An antibody Fv against NADPH-dependent 7-cyano-7-deazaguanine reductase

The surface covered by this binder is a patchwork of loops and strand residues, drawn from a stretch near the target's N terminus, a segment in the middle of the chain and the C-terminal tail. The target is NADPH-dependent 7-cyano-7-deazaguanine reductase from a Planctomycetota bacterium, or possibly one domain of it.

Target sequence: MPTDPAPSHDSLETFPNPRPGREFDIVIEAPEFTCVCPKTGHPDFATIRLTYTPDEKCVELKAYKLYIHAWRNVGIFHEAVTNKIADDLIAALEPVRLKLEGLFHAHGGITTSVIVNYDHNA

Starting Fv: VH: EVQLVESGAEVKKPGSSVKVSCKASGGKFSDYVITWVRQAPGQGLEWVGGFNSLRGTANYAQKFQGRVTITADESTSTAYMELTSLTSEDTAVYYCARSHVDEPSQLDPWGQGTLVTVSS VL: DIQLTQSPSSLSASVGDRVTITCQASQDISDRLNWYQQKPGKAPNLLIYDADKLHTGVPSRFRGSGSGTDFTFTISSLQPEDIATYYCQQGYSRPRTFGQGTRLEIK

Predicted starting complex, target first:
Amino acid sequence: MPTDPAPSHDSLETFPNPRPGREFDIVIEAPEFTCVCPKTGHPDFATIRLTYTPDEKCVELKAYKLYIHAWRNVGIFHEAVTNKIADDLIAALEPVRLKLEGLFHAHGGITTSVIVNYDHNA
Amino acid sequence: EVQLVESGAEVKKPGSSVKVSCKASGGKFSDYVITWVRQAPGQGLEWVGGFNSLRGTANYAQKFQGRVTITADESTSTAYMELTSLTSEDTAVYYCARSHVDEPSQLDPWGQGTLVTVSS
Amino acid sequence: DIQLTQSPSSLSASVGDRVTITCQASQDISDRLNWYQQKPGKAPNLLIYDADKLHTGVPSRFRGSGSGTDFTFTISSLQPEDIATYYCQQGYSRPRTFGQGTRLEIK
Repeated sequence: MPTDPAPSHDSLETFPNPRPGREFDIVIEAPEFTCVCPKTGHPDFATIRLTYTPDEKCVELKAYKLYIHAWRNVGIFHEAVTNKIADDLIAALEPVRLKLEGLFHAHGGITTSVIVNYDHNA
Repeated sequence: EVQLVESGAEVKKPGSSVKVSCKASGGKFSDYVITWVRQAPGQGLEWVGGFNSLRGTANYAQKFQGRVTITADESTSTAYMELTSLTSEDTAVYYCARSHVDEPSQLDPWGQGTLVTVSS
Repeated sequence: DIQLTQSPSSLSASVGDRVTITCQASQDISDRLNWYQQKPGKAPNLLIYDADKLHTGVPSRFRGSGSGTDFTFTISSLQPEDIATYYCQQGYSRPRTFGQGTRLEIK
């Protein structure tokens, strides 16, 4: 079955950090993330938790919501989608630090958590 | 009054490296970003990269990634830009400029510029 | 990278003329556009920041406007000392990028 193409980082609109001289973290949870298991064609469900220390840019929340929603018909493994979302956010935000957590619901009695950590200085 | 004073002109051979210094007077060093911008003869301005003294982070334009290193010495209020593997296309005036960490893209003041000439 | 295109690339005008230079960004950069003046043999000087804000000590004949992708720089009454090349620069993202410059001469 054909599935939708993955969204790109270009759809992640940003706005200037209002306090670029202050260090602070932003936490955004998307508890209703859905994508498609490429093996079975069934939906996978997750909470996507983004934590980042902004440098010069913050993600615009409406754009983030739409970006997350665009995954709902994309066939992709848990490990791949979590990493792709992290890569897209790093490209769009250029943060000081970022942590992206894909907290997937049980699948055959197993839950999977995929955690991506990024540090500009690493 | 804040001043940025750069090191003197350099003549280099292809394949060598250059390190330009930029000494800042005035202000608290950790409040500032030091930016390097170059200008080839008769050409426009090109951002090379910058160093955010508050965060201790450097950022570089993609075309210089792997060839440029920007560092700073807070104790002397001096920033440095080192560019390696020089070619004749690197001949330019290299300016340092300063911005406050709260407005990191607003470049004021600028140094007087350092001419780097790369020739055989 | 965000590309900035200035128009015109050069112009000549008479003292007292109104001069207009435009800068177009390849994507929305909000109000994060700065304007610099560079006189021959000198480093650039900041004139306008964040599209429309006049830097301290800059004469009021200089003005900026715009947001998003289209920006305008205006000299309301050209003076002899305004001979320079003018550059726009976006501060929205890294790398910072500059327009190609507009060389202004007086007839």

Every structure here, and every gain, loss or lack of effect, is a computed estimate and not a measurement. Binder residues are labelled VH or VL and numbered sequentially along each chain. Each round makes one or two swaps in the template, the best design up to that point, and is compared with it.

Round 1 swaps VL R94H, in CDR-L3, and gives a much poorer predicted binder. The arginine forms salt bridges with target D55, E56 and E94, an acidic cluster well suited to its long, positively charged side chain. With histidine, which is shorter and mostly uncharged, the Fv has no reliable modelled pose. The template keeps arginine.

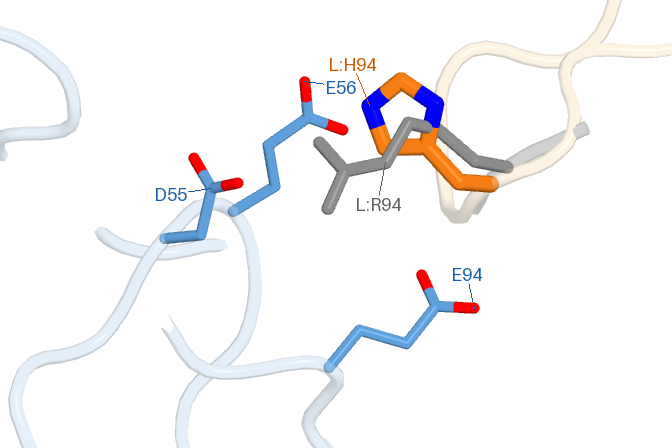
VL R94H overlaid on the template's pose near target D55, E56 and E94, with the old side chain gray, the new one orange and target residues blue. In every panel, a dashed line is a polar contact in that particular model; the discussion ignores those that don't recur across predictions.

Round 2 tries VL R94N, which is strongly disfavored by the calculation. Asparagine can donate hydrogen bonds, but it has neither the charge nor the reach that arginine brings to the acidic cluster. Again the Fv cannot be placed with confidence, which suggests that polarity alone is not enough, and the swap is dropped.

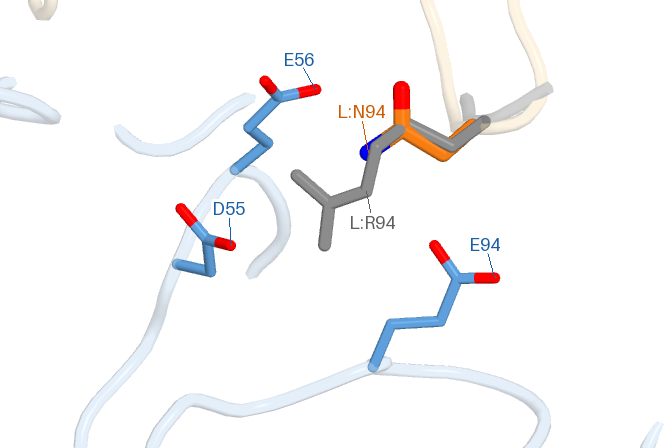
VL R94N overlaid on the template's pose near target D55, E56 and E94.

Round 3 combines VH R55K and VH T57D in CDR-H2, and the pair is computed to be highly unfavorable. In the template, VH R55 hydrogen bonds to the backbone of target P20 and P54, rests against target D55 and V96, and forms a salt bridge with that aspartate. VH T57 lies against target H120. The variant has no dependable pose. Lysine keeps the charge but lacks arginine's broad array of hydrogen bond donors, while aspartate puts a charge at a packing site. Either could be responsible, and neither is kept.

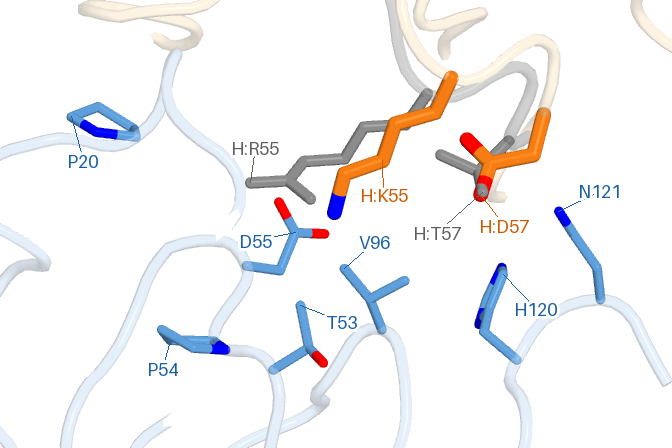
VH R55K and VH T57D overlaid on the template's pose near target P20, P54, D55, V96 and H120.

With VL R94L in round 4, the modelled interface deteriorates sharply. Leucine offers only hydrocarbon to the carboxylates of target D55, E56 and E94, and no convincing binding arrangement emerges. Histidine, asparagine and leucine differ widely but all give up a full positive charge and some length, the likely common cause. Arginine stays.

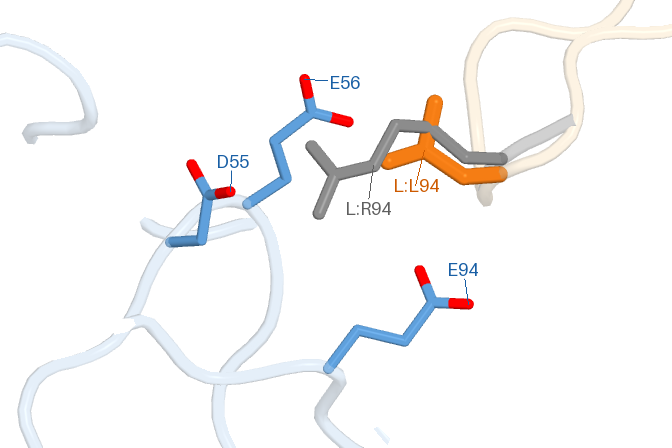
VL R94L overlaid on the template's pose near target D55, E56 and E94.

Round 5 makes the swap VH L54F, in CDR-H2, and yields a better predicted binder. Leucine touches target G21, whereas phenylalanine covers both G21 and R22. Glycine leaves the loop backbone exposed, and a flat ring is plausibly a good cover for it. Next door, VH R55 gains a salt bridge with target E23. VH F54 enters the template.

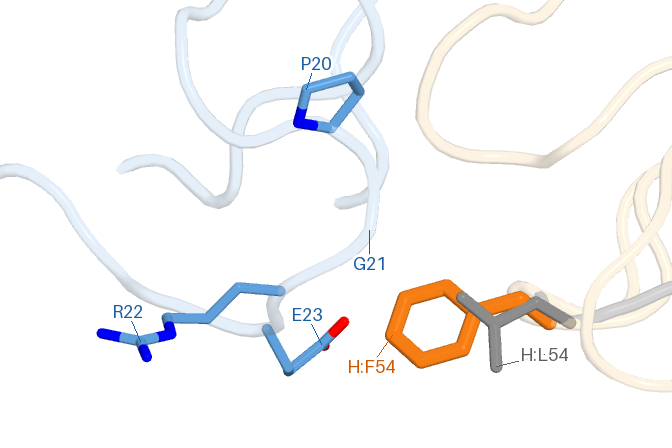
VH L54F beside target P20, G21, R22 and E23.

In round 6, VL R96Y in CDR-L3 is computed to be very unfavorable. This arginine forms a salt bridge with target E56, a partner it shares with VL R94. Tyrosine removes the charge and adds a rigid ring, and the resulting pose is too uncertain to read contacts from. The template is unchanged.

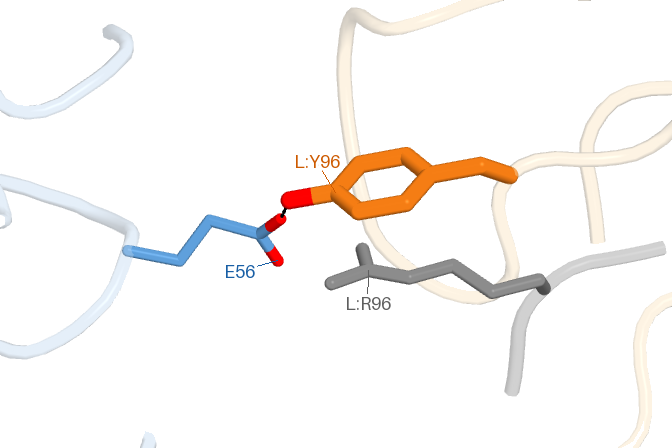
VL R96Y beside target E56.

Round 7 introduces VL S30Y in CDR-L1, and the modelled interface improves. Serine makes no consistent contact with the target. Tyrosine reaches far enough to hydrogen bond with target E13 and the backbone of T14, and lays its ring against target F15 and P16. Its mix of a polar tip and an aromatic face appears to suit this strand. Nearby, VL Y92 picks up a hydrogen bond to target T14, seen earlier in the starting design, and packs against target K57, to which VL S93 now hydrogen bonds. VL Y30 is carried forward.

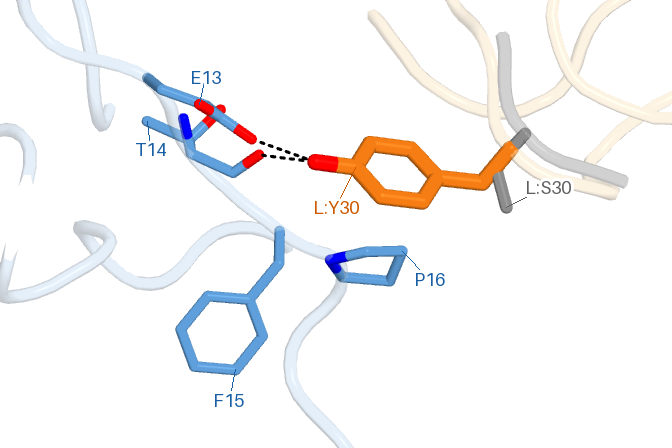
VL S30Y beside target E13, T14, F15 and P16.

Round 8 tests VL R32N, also in CDR-L1, and the result is a poorer predicted binder. Arginine packs against target P16, which the shorter asparagine only grazes. The neighbors loosen too: VL Y30 loses its hydrogen bond to the target T14 backbone and its contact with F15, and VL Y92 comes away from target K57. The long side chain may help seat this group of residues, and it is retained.

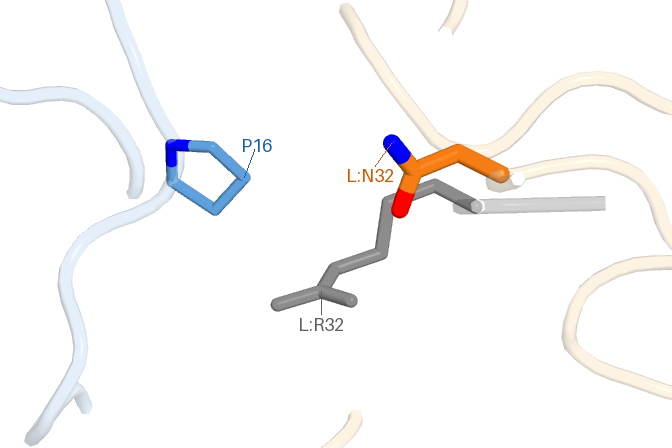
VL R32N beside target P16.

Round 9 swaps VH G56K in CDR-H2, and the calculation is essentially indifferent. Glycine and lysine both hydrogen bond to target N121 through their own backbone, and the added side chain finds no partner. An extra positive charge seems to bring little by itself, so glycine remains.

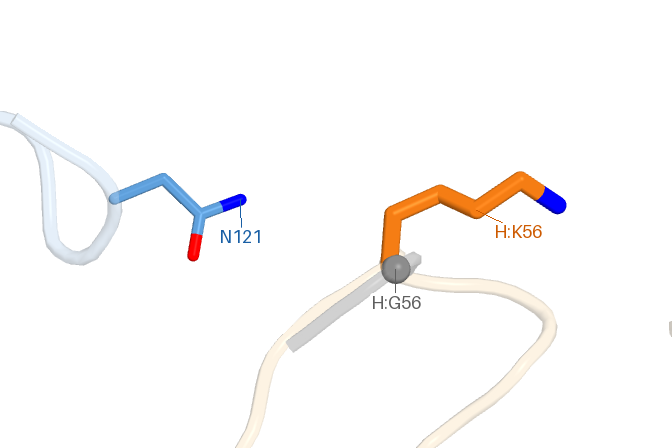
VH G56K beside target N121.

VH F54I, in round 10, is disfavored by the calculation. Phenylalanine lies across target G21 and R22, but isoleucine holds no lasting contact with the target. Since even leucine reaches G21, hydrophobicity is probably only part of the requirement, and a side chain that branches close to the backbone may be the wrong shape. The template keeps the ring.

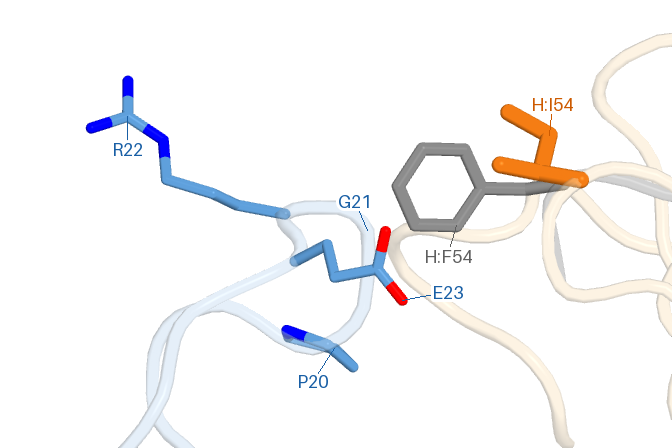
VH F54I beside target P20, G21, R22 and E23.

Round 11 pairs VH Q106M in CDR-H3 with VL L33F in CDR-L1, and together they are computed to be favorable. Neither position makes steady contact with the target, before or after. The visible gain is elsewhere, as VL Y92 now packs against target F15. An indirect effect on the loops is possible, but the contacts do not really explain the result, and neither swap can be credited alone. Both join the template.

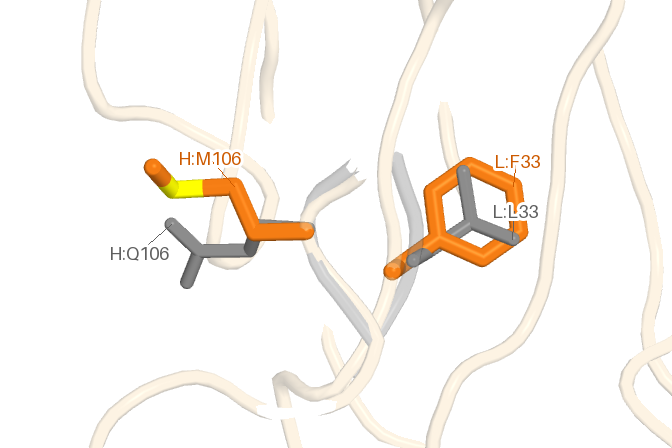
VH Q106M and VL L33F, with no target residue close enough to be drawn.

Round 12 applies VL R96Y to the updated template and produces a far poorer predicted binder. This time the contacts can be read. Tyrosine hydrogen bonds to target E56 and packs against it, in place of arginine's salt bridge, and VL R94 adds packing and a backbone hydrogen bond to the same glutamate. Across the interface, however, VH R55 loses its packing against target D55, VH G56 its hydrogen bond to target N121, and VH T57 its contact with target H120. Neutral contacts apparently cannot replace the charge pair, and the ring may shift the Fv enough to loosen CDR-H2. Arginine is kept.

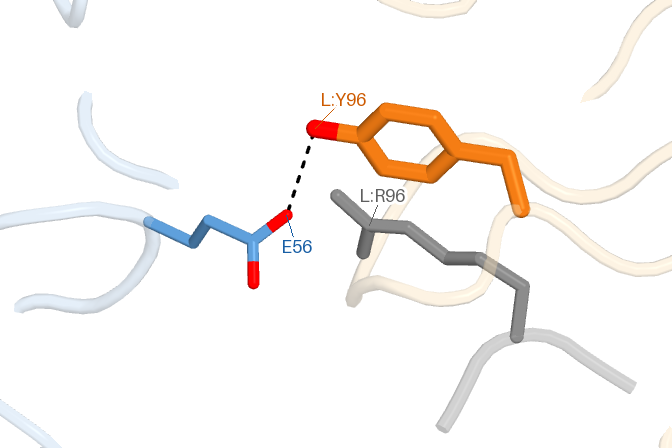
VL R96Y beside target E56.

In round 13 the swap is VH R55S, and the modelled interface deteriorates severely. Arginine by now links the backbone of target P20 and P54, the charges of target E23 and D55, and a packing surface on D55 and V96. Serine is too short to span these segments, and no trustworthy pose is found. The swap is discarded. It shows that position 55 is sensitive by itself, though it does not settle which swap matters in round 3.

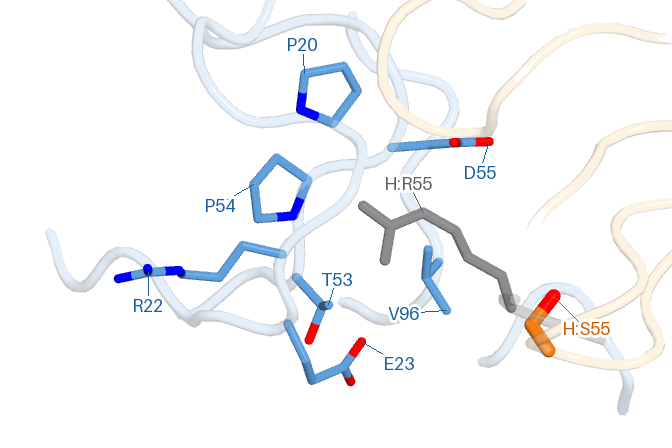
VH R55S overlaid on the template's pose near target P20, E23, P54, D55 and V96.

Round 14 makes VH P104Y in CDR-H3, which the calculation heavily disfavors. Proline sits against target E56, the glutamate engaged by VL R94 and VL R96. The tyrosine variant cannot be positioned reliably. A large ring may crowd this site, or the loop may need proline's rigidity, and the template retains it.

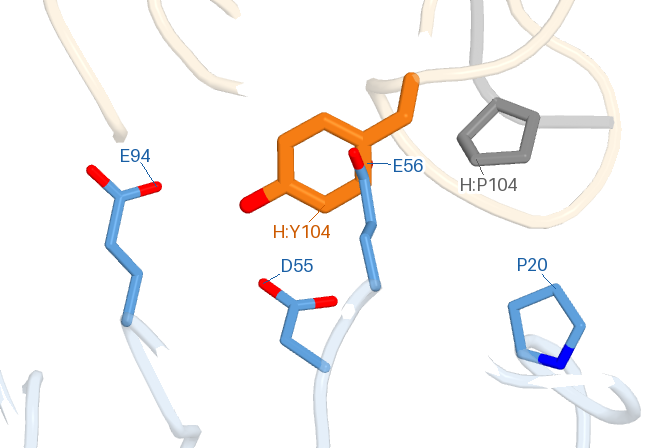
VH P104Y overlaid on the template's pose near target P20, D55, E56 and E94.

Round 15 combines VH D102W in CDR-H3 with VL R32I in CDR-L1, giving a much poorer predicted binder. Aspartate hydrogen bonds to the backbone of target G21, and tryptophan trades that bond for packing against target R19 and G21. Isoleucine still touches target P16, as arginine does. VH R55 also loses its salt bridge with target E23. The lost polar contacts offer a plausible explanation, but the effects of the two swaps cannot be separated, and neither is adopted.

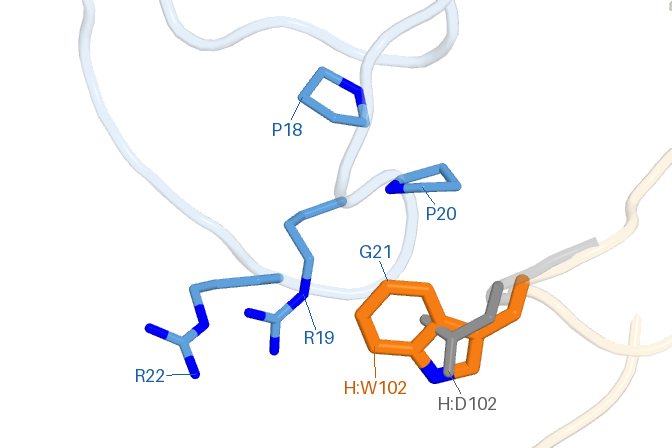
VH D102W beside target P18, R19, P20, G21 and R22.

The best design overall is the template from round 11, carrying VH L54F, VH Q106M, VL S30Y and VL L33F. It is a far better predicted binder than the starting Fv, and its interface is modelled with confidence.

Final Fv: VH: EVQLVESGAEVKKPGSSVKVSCKASGGKFSDYVITWVRQAPGQGLEWVGGFNSFRGTANYAQKFQGRVTITADESTSTAYMELTSLTSEDTAVYYCARSHVDEPSMLDPWGQGTLVTVSS VL: DIQLTQSPSSLSASVGDRVTITCQASQDIYDRFNWYQQKPGKAPNLLIYDADKLHTGVPSRFRGSGSGTDFTFTISSLQPEDIATYYCQQGYSRPRTFGQGTRLEIK

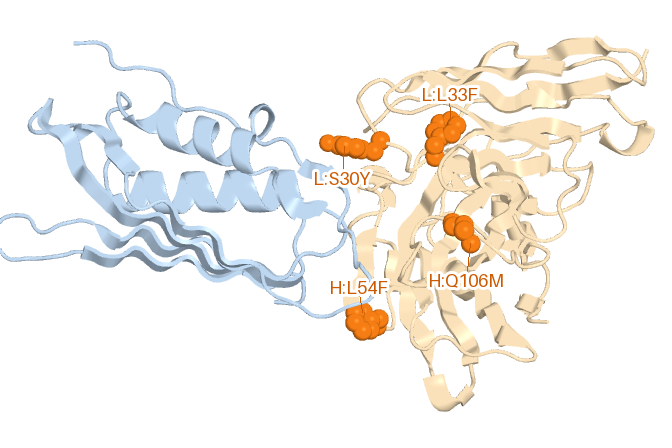
The whole final complex, with the target pale blue, the binder pale orange and side chains that differ from the start as orange spheres.

For this target, the predictions favor a core of long, positively charged side chains. Arginines at VL 94 and VL 96 serve the acidic cluster of target D55, E56 and E94, and arginine at VH 55 ties target E23 and D55 to the nearby backbone. Around that core they favor aromatic rings: phenylalanine at VH 54 over target G21 and R22, and tyrosine at VL 30, alongside VL Y92, on the strand from target T14 to P16. Proline at VH 104 and arginine at VL 32 are preferred over the alternatives tried. With less certainty, because they are tested only in pairs, the predictions support keeping VH T57 and VH D102 and including VH M106 with VL F33.

The calculations argue against neutral replacements for the core arginines, isoleucine at VH 54 and asparagine at VL 32. They also argue against tyrosine at VL 96 or VH 104, both next to target E56. Rings are favored where they extend the contact surface and leave the salt bridges intact.